# Reading a nanobody interface on ribose 5-phosphate isomerase B

The target is bacterial ribose 5-phosphate isomerase B, a sugar-phosphate isomerase. The site spans strands near its N-terminus, adjoining loops and part of a helix. All structures and binding effects here are computational predictions, with no experimental measurements behind them.

Target: MRYRIAIGADHGGFELKEELKGFLREMGHQVQDLGTQGEESVHYPGFAVLVARQICQGEADRGILICGTGIGMSIVANRFPGVRAALCHDLYTAIMSRKHNDANCLVLGGRVLGKGLAKEMVRVWLETSFEGGRHELRLAQIRELEKQIPDQGGGC

Starting nanobody: QVQLQESGGGLVQAGGSLRVSCAASGRTSGLKVMAWFRQAPGKEREFLAAMNVNGAADYGDSVRGRFTISRDYAKNSVDLQLDGLRPEDTAVYYCAAVDRYPWELIVSDFDYWGQGTQVTVSS

Backbone model:
């Protein structure tokens, strides 16, 4: 399956972002790099918003977000309806975020993960299917909760 | 609505360097990506480099490591530094821009185009 993948990082994730961008293109995916450009200190929330909006608006099939630990990126991305951002740190969490949670955004810590592990996590994450069944019932509860959040003029 | 003007082309010896610049004017506040393409005689336009408003850069495989895209915010311009020039780099160099984030960085993804600037590399 070839995906449209939006990728973003702050300075703490910049090198991993550049490595993954090349890797994803070698796998045959379309990749939109939304920033940042370098290792100068920047504020991560803006890049998380750019990627999350691409997913929320249906422009990207998947997102990848990277900062130092990934924690801040996951917090921001999950504020967007329909975005299921999973902060993962090993192959098991990457696999299960797909199988059980239908995660559409993978969040990585650029200071936590080595490049080799991160590449394998991205590979398995993109290749793993959602299992549905009882897991779909739980996602339906999340979608109901999202409807209870006040509309702020467009959401995405 | 958006006008793009290239400058800095010229004649240069093989192995030399040149900097081309693209100035954007008009309704530029919505632009998301500016890019450089080139077209050699008898060939199709070839993607060289792009830079978005967030500073992310992408390069075509044929020029990676030799050409460098940069932004001059004071002049509202995007420059392409051409190093290690070869006779096969002889082409018209075009600036392009678009008000969205494209997926493929190909000719059809860009809505605004400059007139081009000629770069000629002598052997």
């Amino acid at each position: 399956m070839r995906y449209r993948i939006a990728i973003g990082a702050d300075h703490g994730g910049f090198e991993l972002k550049e490595e993954l961008k090349g890797f994803l293109r070698e796998m045959g995916h379309q990749v939109q790099d939304l920033g940042t450009q370098g290792e100068e200190s920047v504020h991560y929330p803006g890049f998380a918003v750019l990627v999350a909006r691409q997913i929320c608006q249906g422009e990207a099939d998947r997102g990848i977000l990277i900062c130092g630990t990934g924690i801040g990126m996951s917090i921001v991305a999950n504020r967007f309806p329909g975005v299921r951002a999973a902060l993962c740190h090993d192959l098991y969490t990457a696999i299960m975020s797909r199988k059980h949670n239908d995660a559409n955004c993978l969040v990585l810590g650029g200071r936590v993960l080595g490049k080799g592990l991160a590449k394998e996590m991205v590979r398995v994450w993109l290749e793993t299917s959602f299992e549905g069944g009882r897991h779909e019932l739980r996602l339906a509860q999340i979608r109901e909760l999202e409807k209870q959040i006040p509309d702020q003029g467009g959401g995405c | 609505q958006v006008q793009l003007q290239e400058s800095g082309g010229g004649l240069v010896q093989a192995g030399g360097s040149l900097r081309v610049s693209c100035a954007a004017s008009g309704r530029t506040s919505g632009l998301k990506v500016m890019a450089w393409f080139r077209q050699a005689p008898g060939k199709e336009r070839e993607f060289l480099a792009a830079m978005n408003v967030n500073g992310a850069a992408d390069y075509g495989d044929s020029v990676r490591g030799r050409f460098t895209i940069s932004r001059d915010y004071a002049k509202n311009s995007v420059d392409l530094q051409l190093d290690g020039l070869r006779p096969e780099d002889t082409a018209v160099y075009y600036c392009a821009a678009v008000d969205r984030y494209p997926w493929e960085l190909i000719v059809s993804d860009f809505d605004y185009w400059g007139q081009g600037t000629q770069v000629t590399v002598s052997s």

Numbering is sequential along each chain and follows no antibody scheme. The binder's CDR2 lies along target residues 33–37 and reaches K21 and R25, while its CDR3 meets the area around target Q32. Each variant mutates the parent sequence, the best design so far, and is compared with it.

## 1. What do N54M, W103L and E104T do together?

Predicted affinity falls sharply. In the parent, N54 hydrogen-bonds to the backbone of target L34, W103 covers a broad patch, and E104 hydrogen-bonds to target Q30. The variant has no reliable placement, and no single mutation can be blamed. The parent stays.

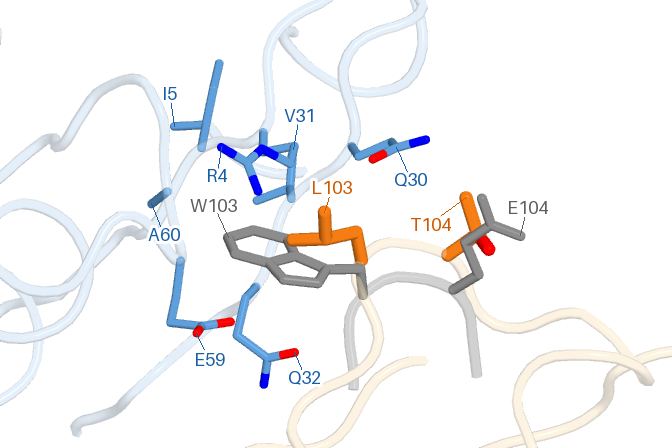
W103L and E104T near target Q30, Q32 and E59, with old side chains gray, new ones orange and target residues blue. In every panel, a dashed line is a polar contact in that particular model; a bond that most other predictions lack is treated as absent in the text.

## 2. What happens with W103L alone?

This mutation is predicted to weaken binding greatly and is dropped. The tryptophan rests against target R4, I5, A6, Q30, V31, Q32, E59 and A60. With leucine the pose becomes uncertain, probably because a small branched group cannot cover the same surface as a flat indole.

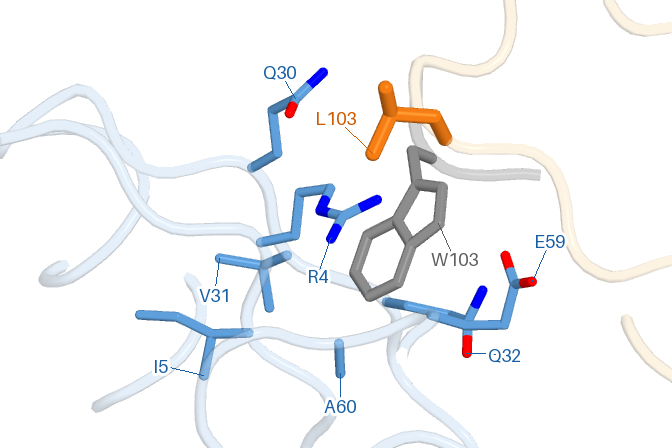
W103L laid onto the parent's pose, near target R4, V31, Q32 and E59.

## 3. How do G55D and D58N fare?

The variant is a much poorer predicted binder, so the parent remains. G55 only grazes target Q37, whereas D58 forms salt bridges with target K21 and R25. No dependable pose emerges. Neutralizing position 58 or replacing the flexible glycine could be responsible.

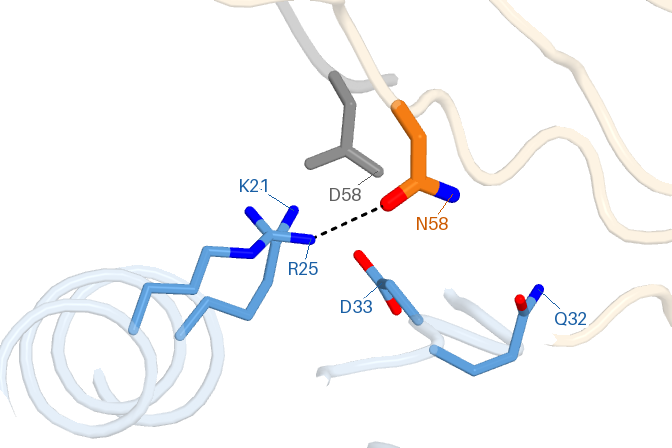
D58N near target K21, R25 and D33.

## 4. What follows from N54Y with G55A?

Predicted affinity falls, and neither mutation is kept. Tyrosine replaces a small hydrogen-bonding group beside target L34, and alanine restricts the loop near target Q37. Crowding is plausible, but the pose is too uncertain to confirm it.

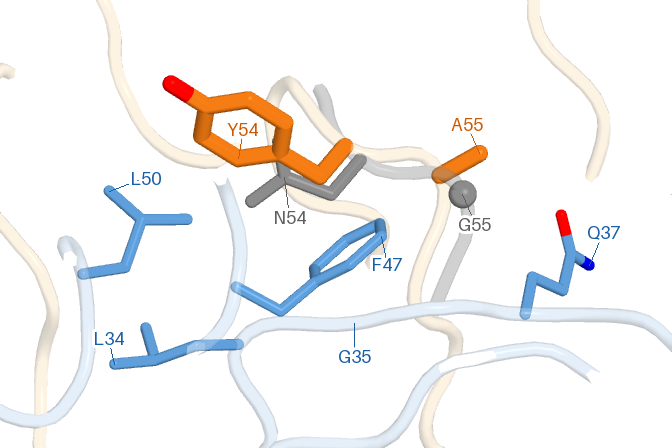
N54Y and G55A near target L34, Q37 and F47.

## 5. What is the effect of N54H, D58L and Y101F?

Together they are predicted to weaken binding severely and are discarded. They alter the hydrogen-bonding group at 54, remove the charge at 58, and take the hydroxyl off Y101, which leans on target Q32 and L34. With no settled pose, their effects cannot be separated.

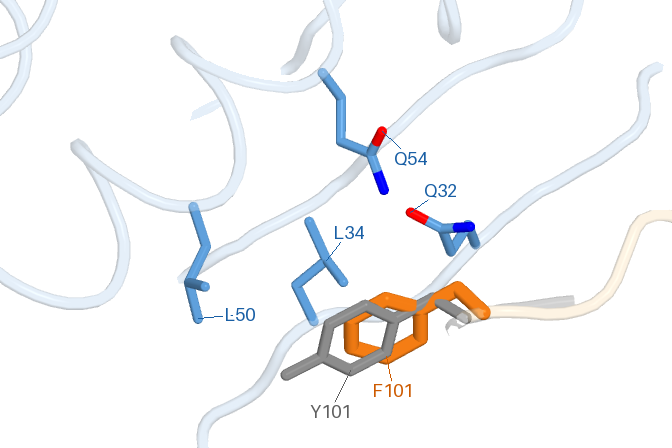
Y101F laid onto the parent's pose, near target Q32, L34, L50 and Q54.

## 6. How does D58K change things?

Predicted affinity falls steeply, leaving the parent in place. A positive side chain replaces the acidic partner of target K21 and R25. Repulsion would be a natural explanation, though the variant cannot be placed with confidence.

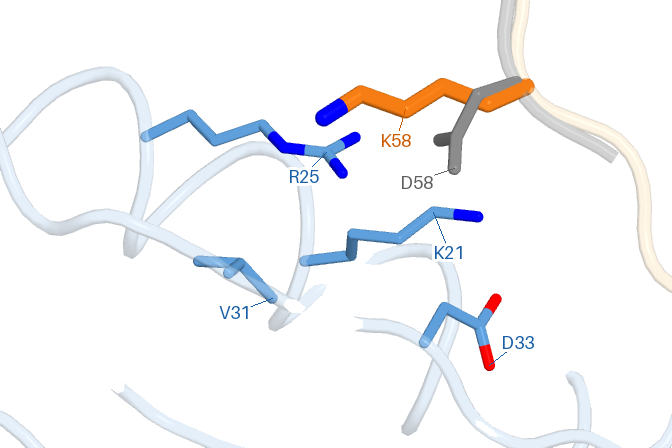
D58K laid onto the parent's pose, near target K21 and R25.

## 7. What does Y101K do?

It gives a far poorer predicted binder and is set aside. Y101 hydrogen-bonds to target Q32 through its backbone, which lysine could also do. The loss of a clear pose therefore suggests that a flexible, charged chain substitutes badly for the ring beside target L34.

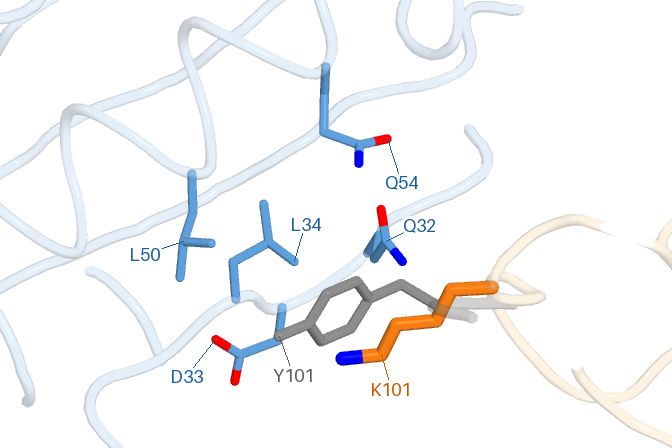
Y101K near target Q32, L34 and L50.

## 8. How does N52M turn out?

It is predicted to weaken binding greatly and is not retained. N52 hydrogen-bonds to the backbone of target D33. Methionine has no amide to do this, which may be why the variant finds no definite pose.

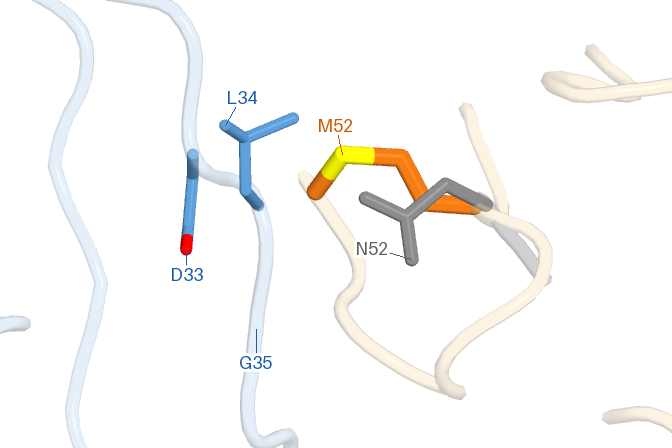
N52M laid onto the parent's pose, near target D33, L34 and G35.

## 9. What comes of A56I?

Predicted affinity rises, and A56I joins the parent sequence. Alanine touches only target D33, while isoleucine also reaches G35 and Q37. Target K21 loses its hydrogen bond to the binder's A57 backbone and its salt bridge to D58, so the wider nonpolar contact apparently outweighs both.

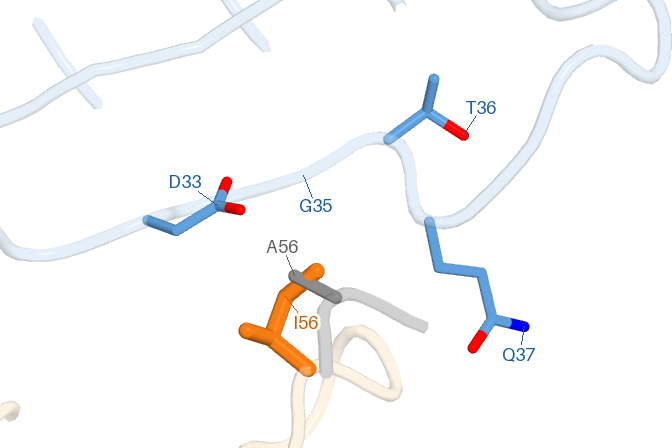
A56I near target D33, G35 and Q37.

## 10. What happens when I56V accompanies Y101H?

The variant is a much poorer predicted binder, so I56 and Y101 stay. Valine shortens the side chain lying along target D33, G35 and Q37, and histidine offers target L34 a smaller, more polar ring. Either might account for the unresolved pose.

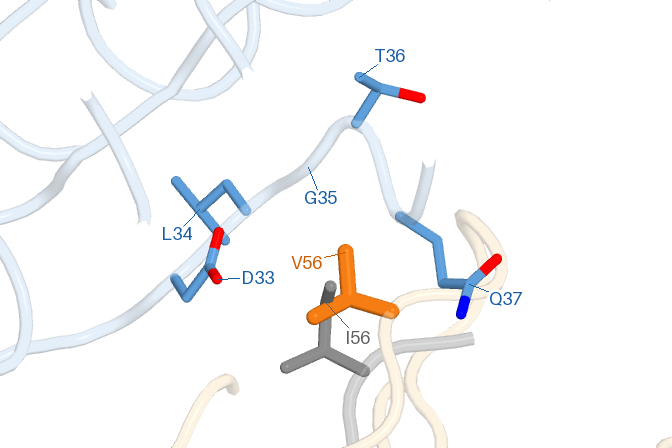
I56V near target D33, G35 and Q37.

## 11. How do N52R, Y101M and E104Y perform?

Predicted affinity falls a long way, and the parent is unchanged. The mutations replace the amide bonded to target D33's backbone, the ring against target Q32 and L34, and the carboxylate bonded to target Q30. No trustworthy pose shows which matters most.

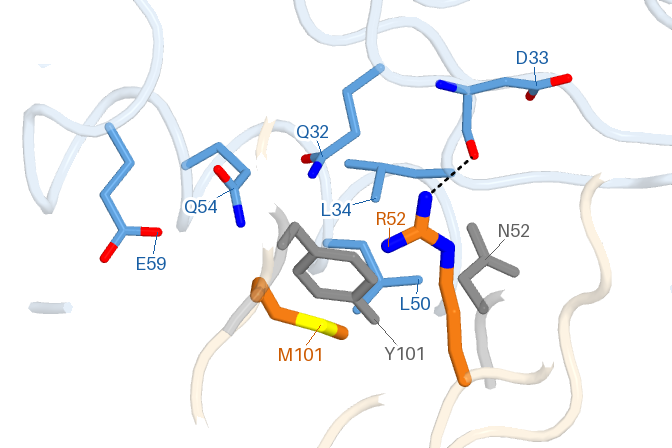
Y101M and N52R near target Q32, D33 and L34.

## 12. What about Y101V?

Valine is predicted to weaken binding substantially and is rejected. Its placement is uncertain, but it probably lacks tyrosine's reach across target Q32 and L34. Nonpolar character alone seems insufficient here.

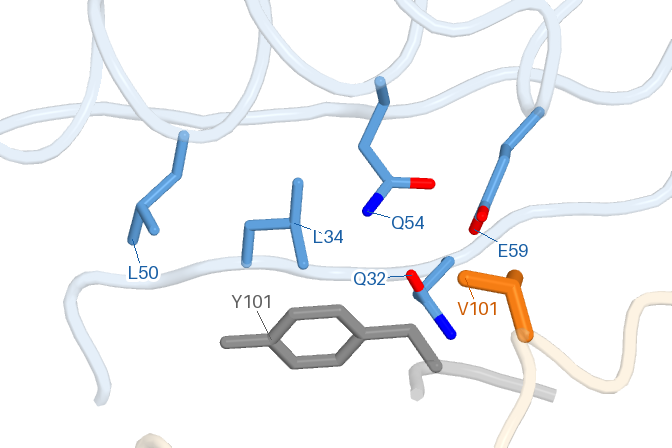
Y101V near target Q32, L34 and L50.

## 13. What do G55N and Y101F do together?

The pair makes a far better predicted binder, and both enter the parent. F101 keeps tyrosine's contacts and adds target L50 and Q54. The binder's P102 gains a backbone hydrogen bond to target Q32, while its N54 stops nestling against target L34. N55, like glycine, merely brushes target Q37.

Without the hydroxyl, the ring may settle better among the leucines, although neither mutation is tested alone. Y101F also appears in variant 5, where its companions or the earlier parent may explain the different result.

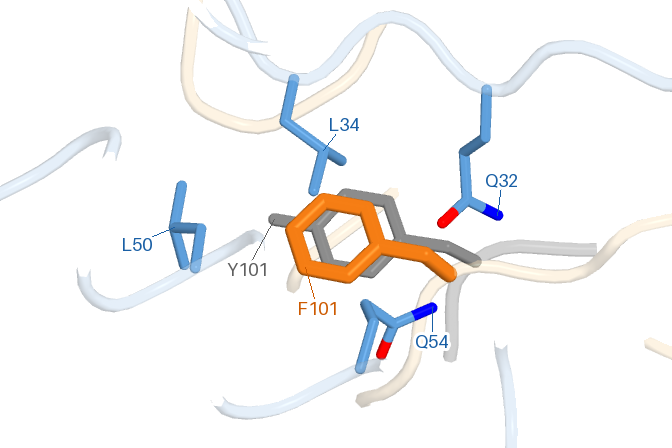
Y101F near target Q32, L34, L50 and Q54.

## 14. What results from N55Y, F101L and P102V?

Predicted affinity falls heavily, and none is kept. The mutations add bulk near target Q37, remove the ring beside target L34 and L50, and loosen a proline whose backbone bonds to target Q32. The pose is unreliable, leaving the cause open.

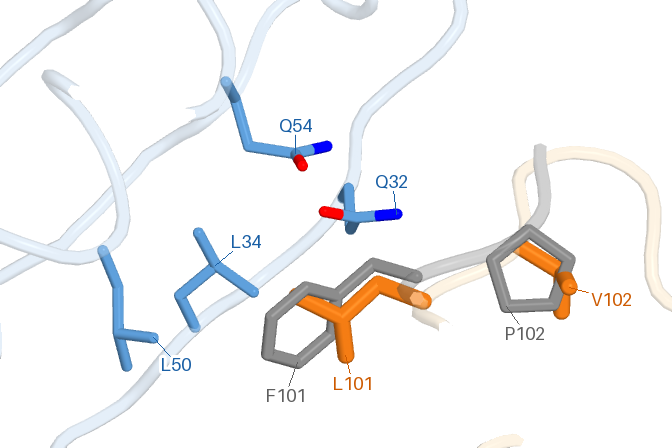
F101L and P102V near target Q32, L34 and L50.

## 15. How do G30S, N54T and R100K fare?

They are predicted to strengthen binding, and all are carried forward. Binder positions 30 and 100 make no lasting target contact before or after. T54 preserves the hydrogen bond to target L34's backbone and adds close contact with target L34 and F47. Threonine's pairing of a hydroxyl with a methyl plausibly suits this spot, though the other mutations may contribute.

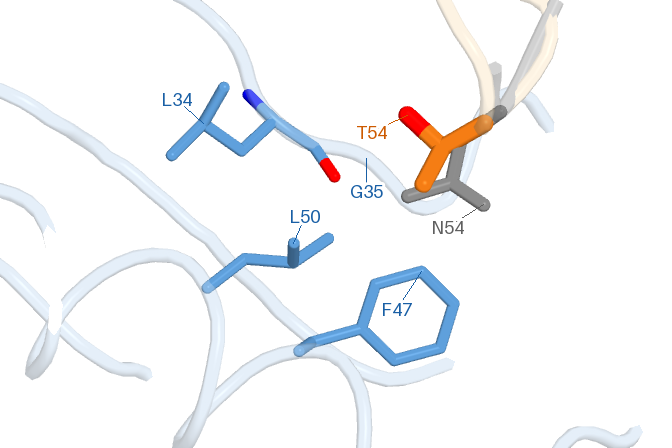
N54T near target L34, G35 and F47.

## 16. What is the effect of V33D with T54N?

This variant is a far poorer predicted binder, and the parent stands. N54 still bonds to and touches target L34 but loses target F47. Binder position 33 has no persistent target contact in either form. Because asparagine serves well in variant 13, these contacts hardly explain so large a drop; the new charge may disturb the nanobody's own loops.

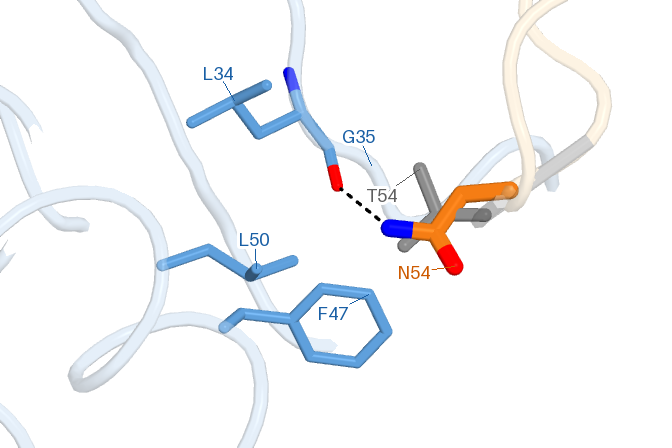
T54N near target L34, G35 and F47.

## What the predictions favor

Variant 15 is the best overall. It carries G30S, N54T, G55N, A56I, R100K and Y101F, has a confidently modelled interface, and is a far better predicted binder than the start.

Final nanobody: QVQLQESGGGLVQAGGSLRVSCAASGRTSSLKVMAWFRQAPGKEREFLAAMNVTNIADYGDSVRGRFTISRDYAKNSVDLQLDGLRPEDTAVYYCAAVDKFPWELIVSDFDYWGQGTQVTVSS

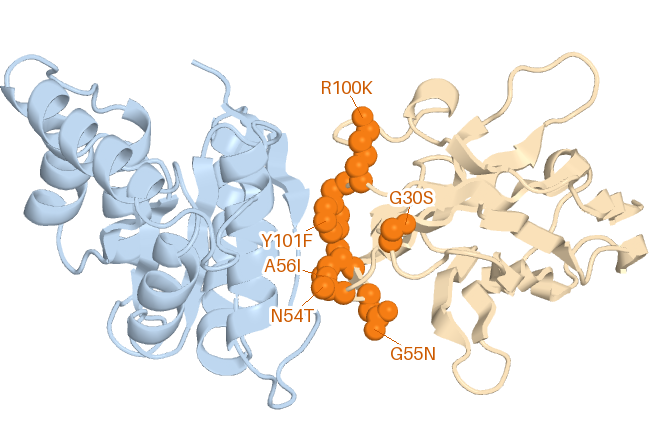
The final complex, with the target pale blue, the binder pale orange and side chains that differ from the start as orange spheres.

The predictions favor hydrogen bonds along target residues 30–34, flanked by close-fitting nonpolar groups. In CDR2, that means an amide at 52 for target D33's backbone, threonine at 54 for target L34 and F47, and isoleucine at 56 along target D33, G35 and Q37.

In CDR3, they favor phenylalanine at 101 against target L34, L50 and Q54, with the backbones of 101 and P102 bonded to target Q32. W103 covers the patch between target R4, Q32 and A60 and bonds to target E59's backbone, while E104 bonds to target Q30. Evidence for positions 54, 102 and 104, and for phenylalanine over tyrosine, comes only from combined mutations.

The clearest things to avoid are leucine at 103, lysine or valine at 101, and methionine at 52. Lysine at 58 is also disfavored in the starting design, although D58's salt bridges are absent from the final interface.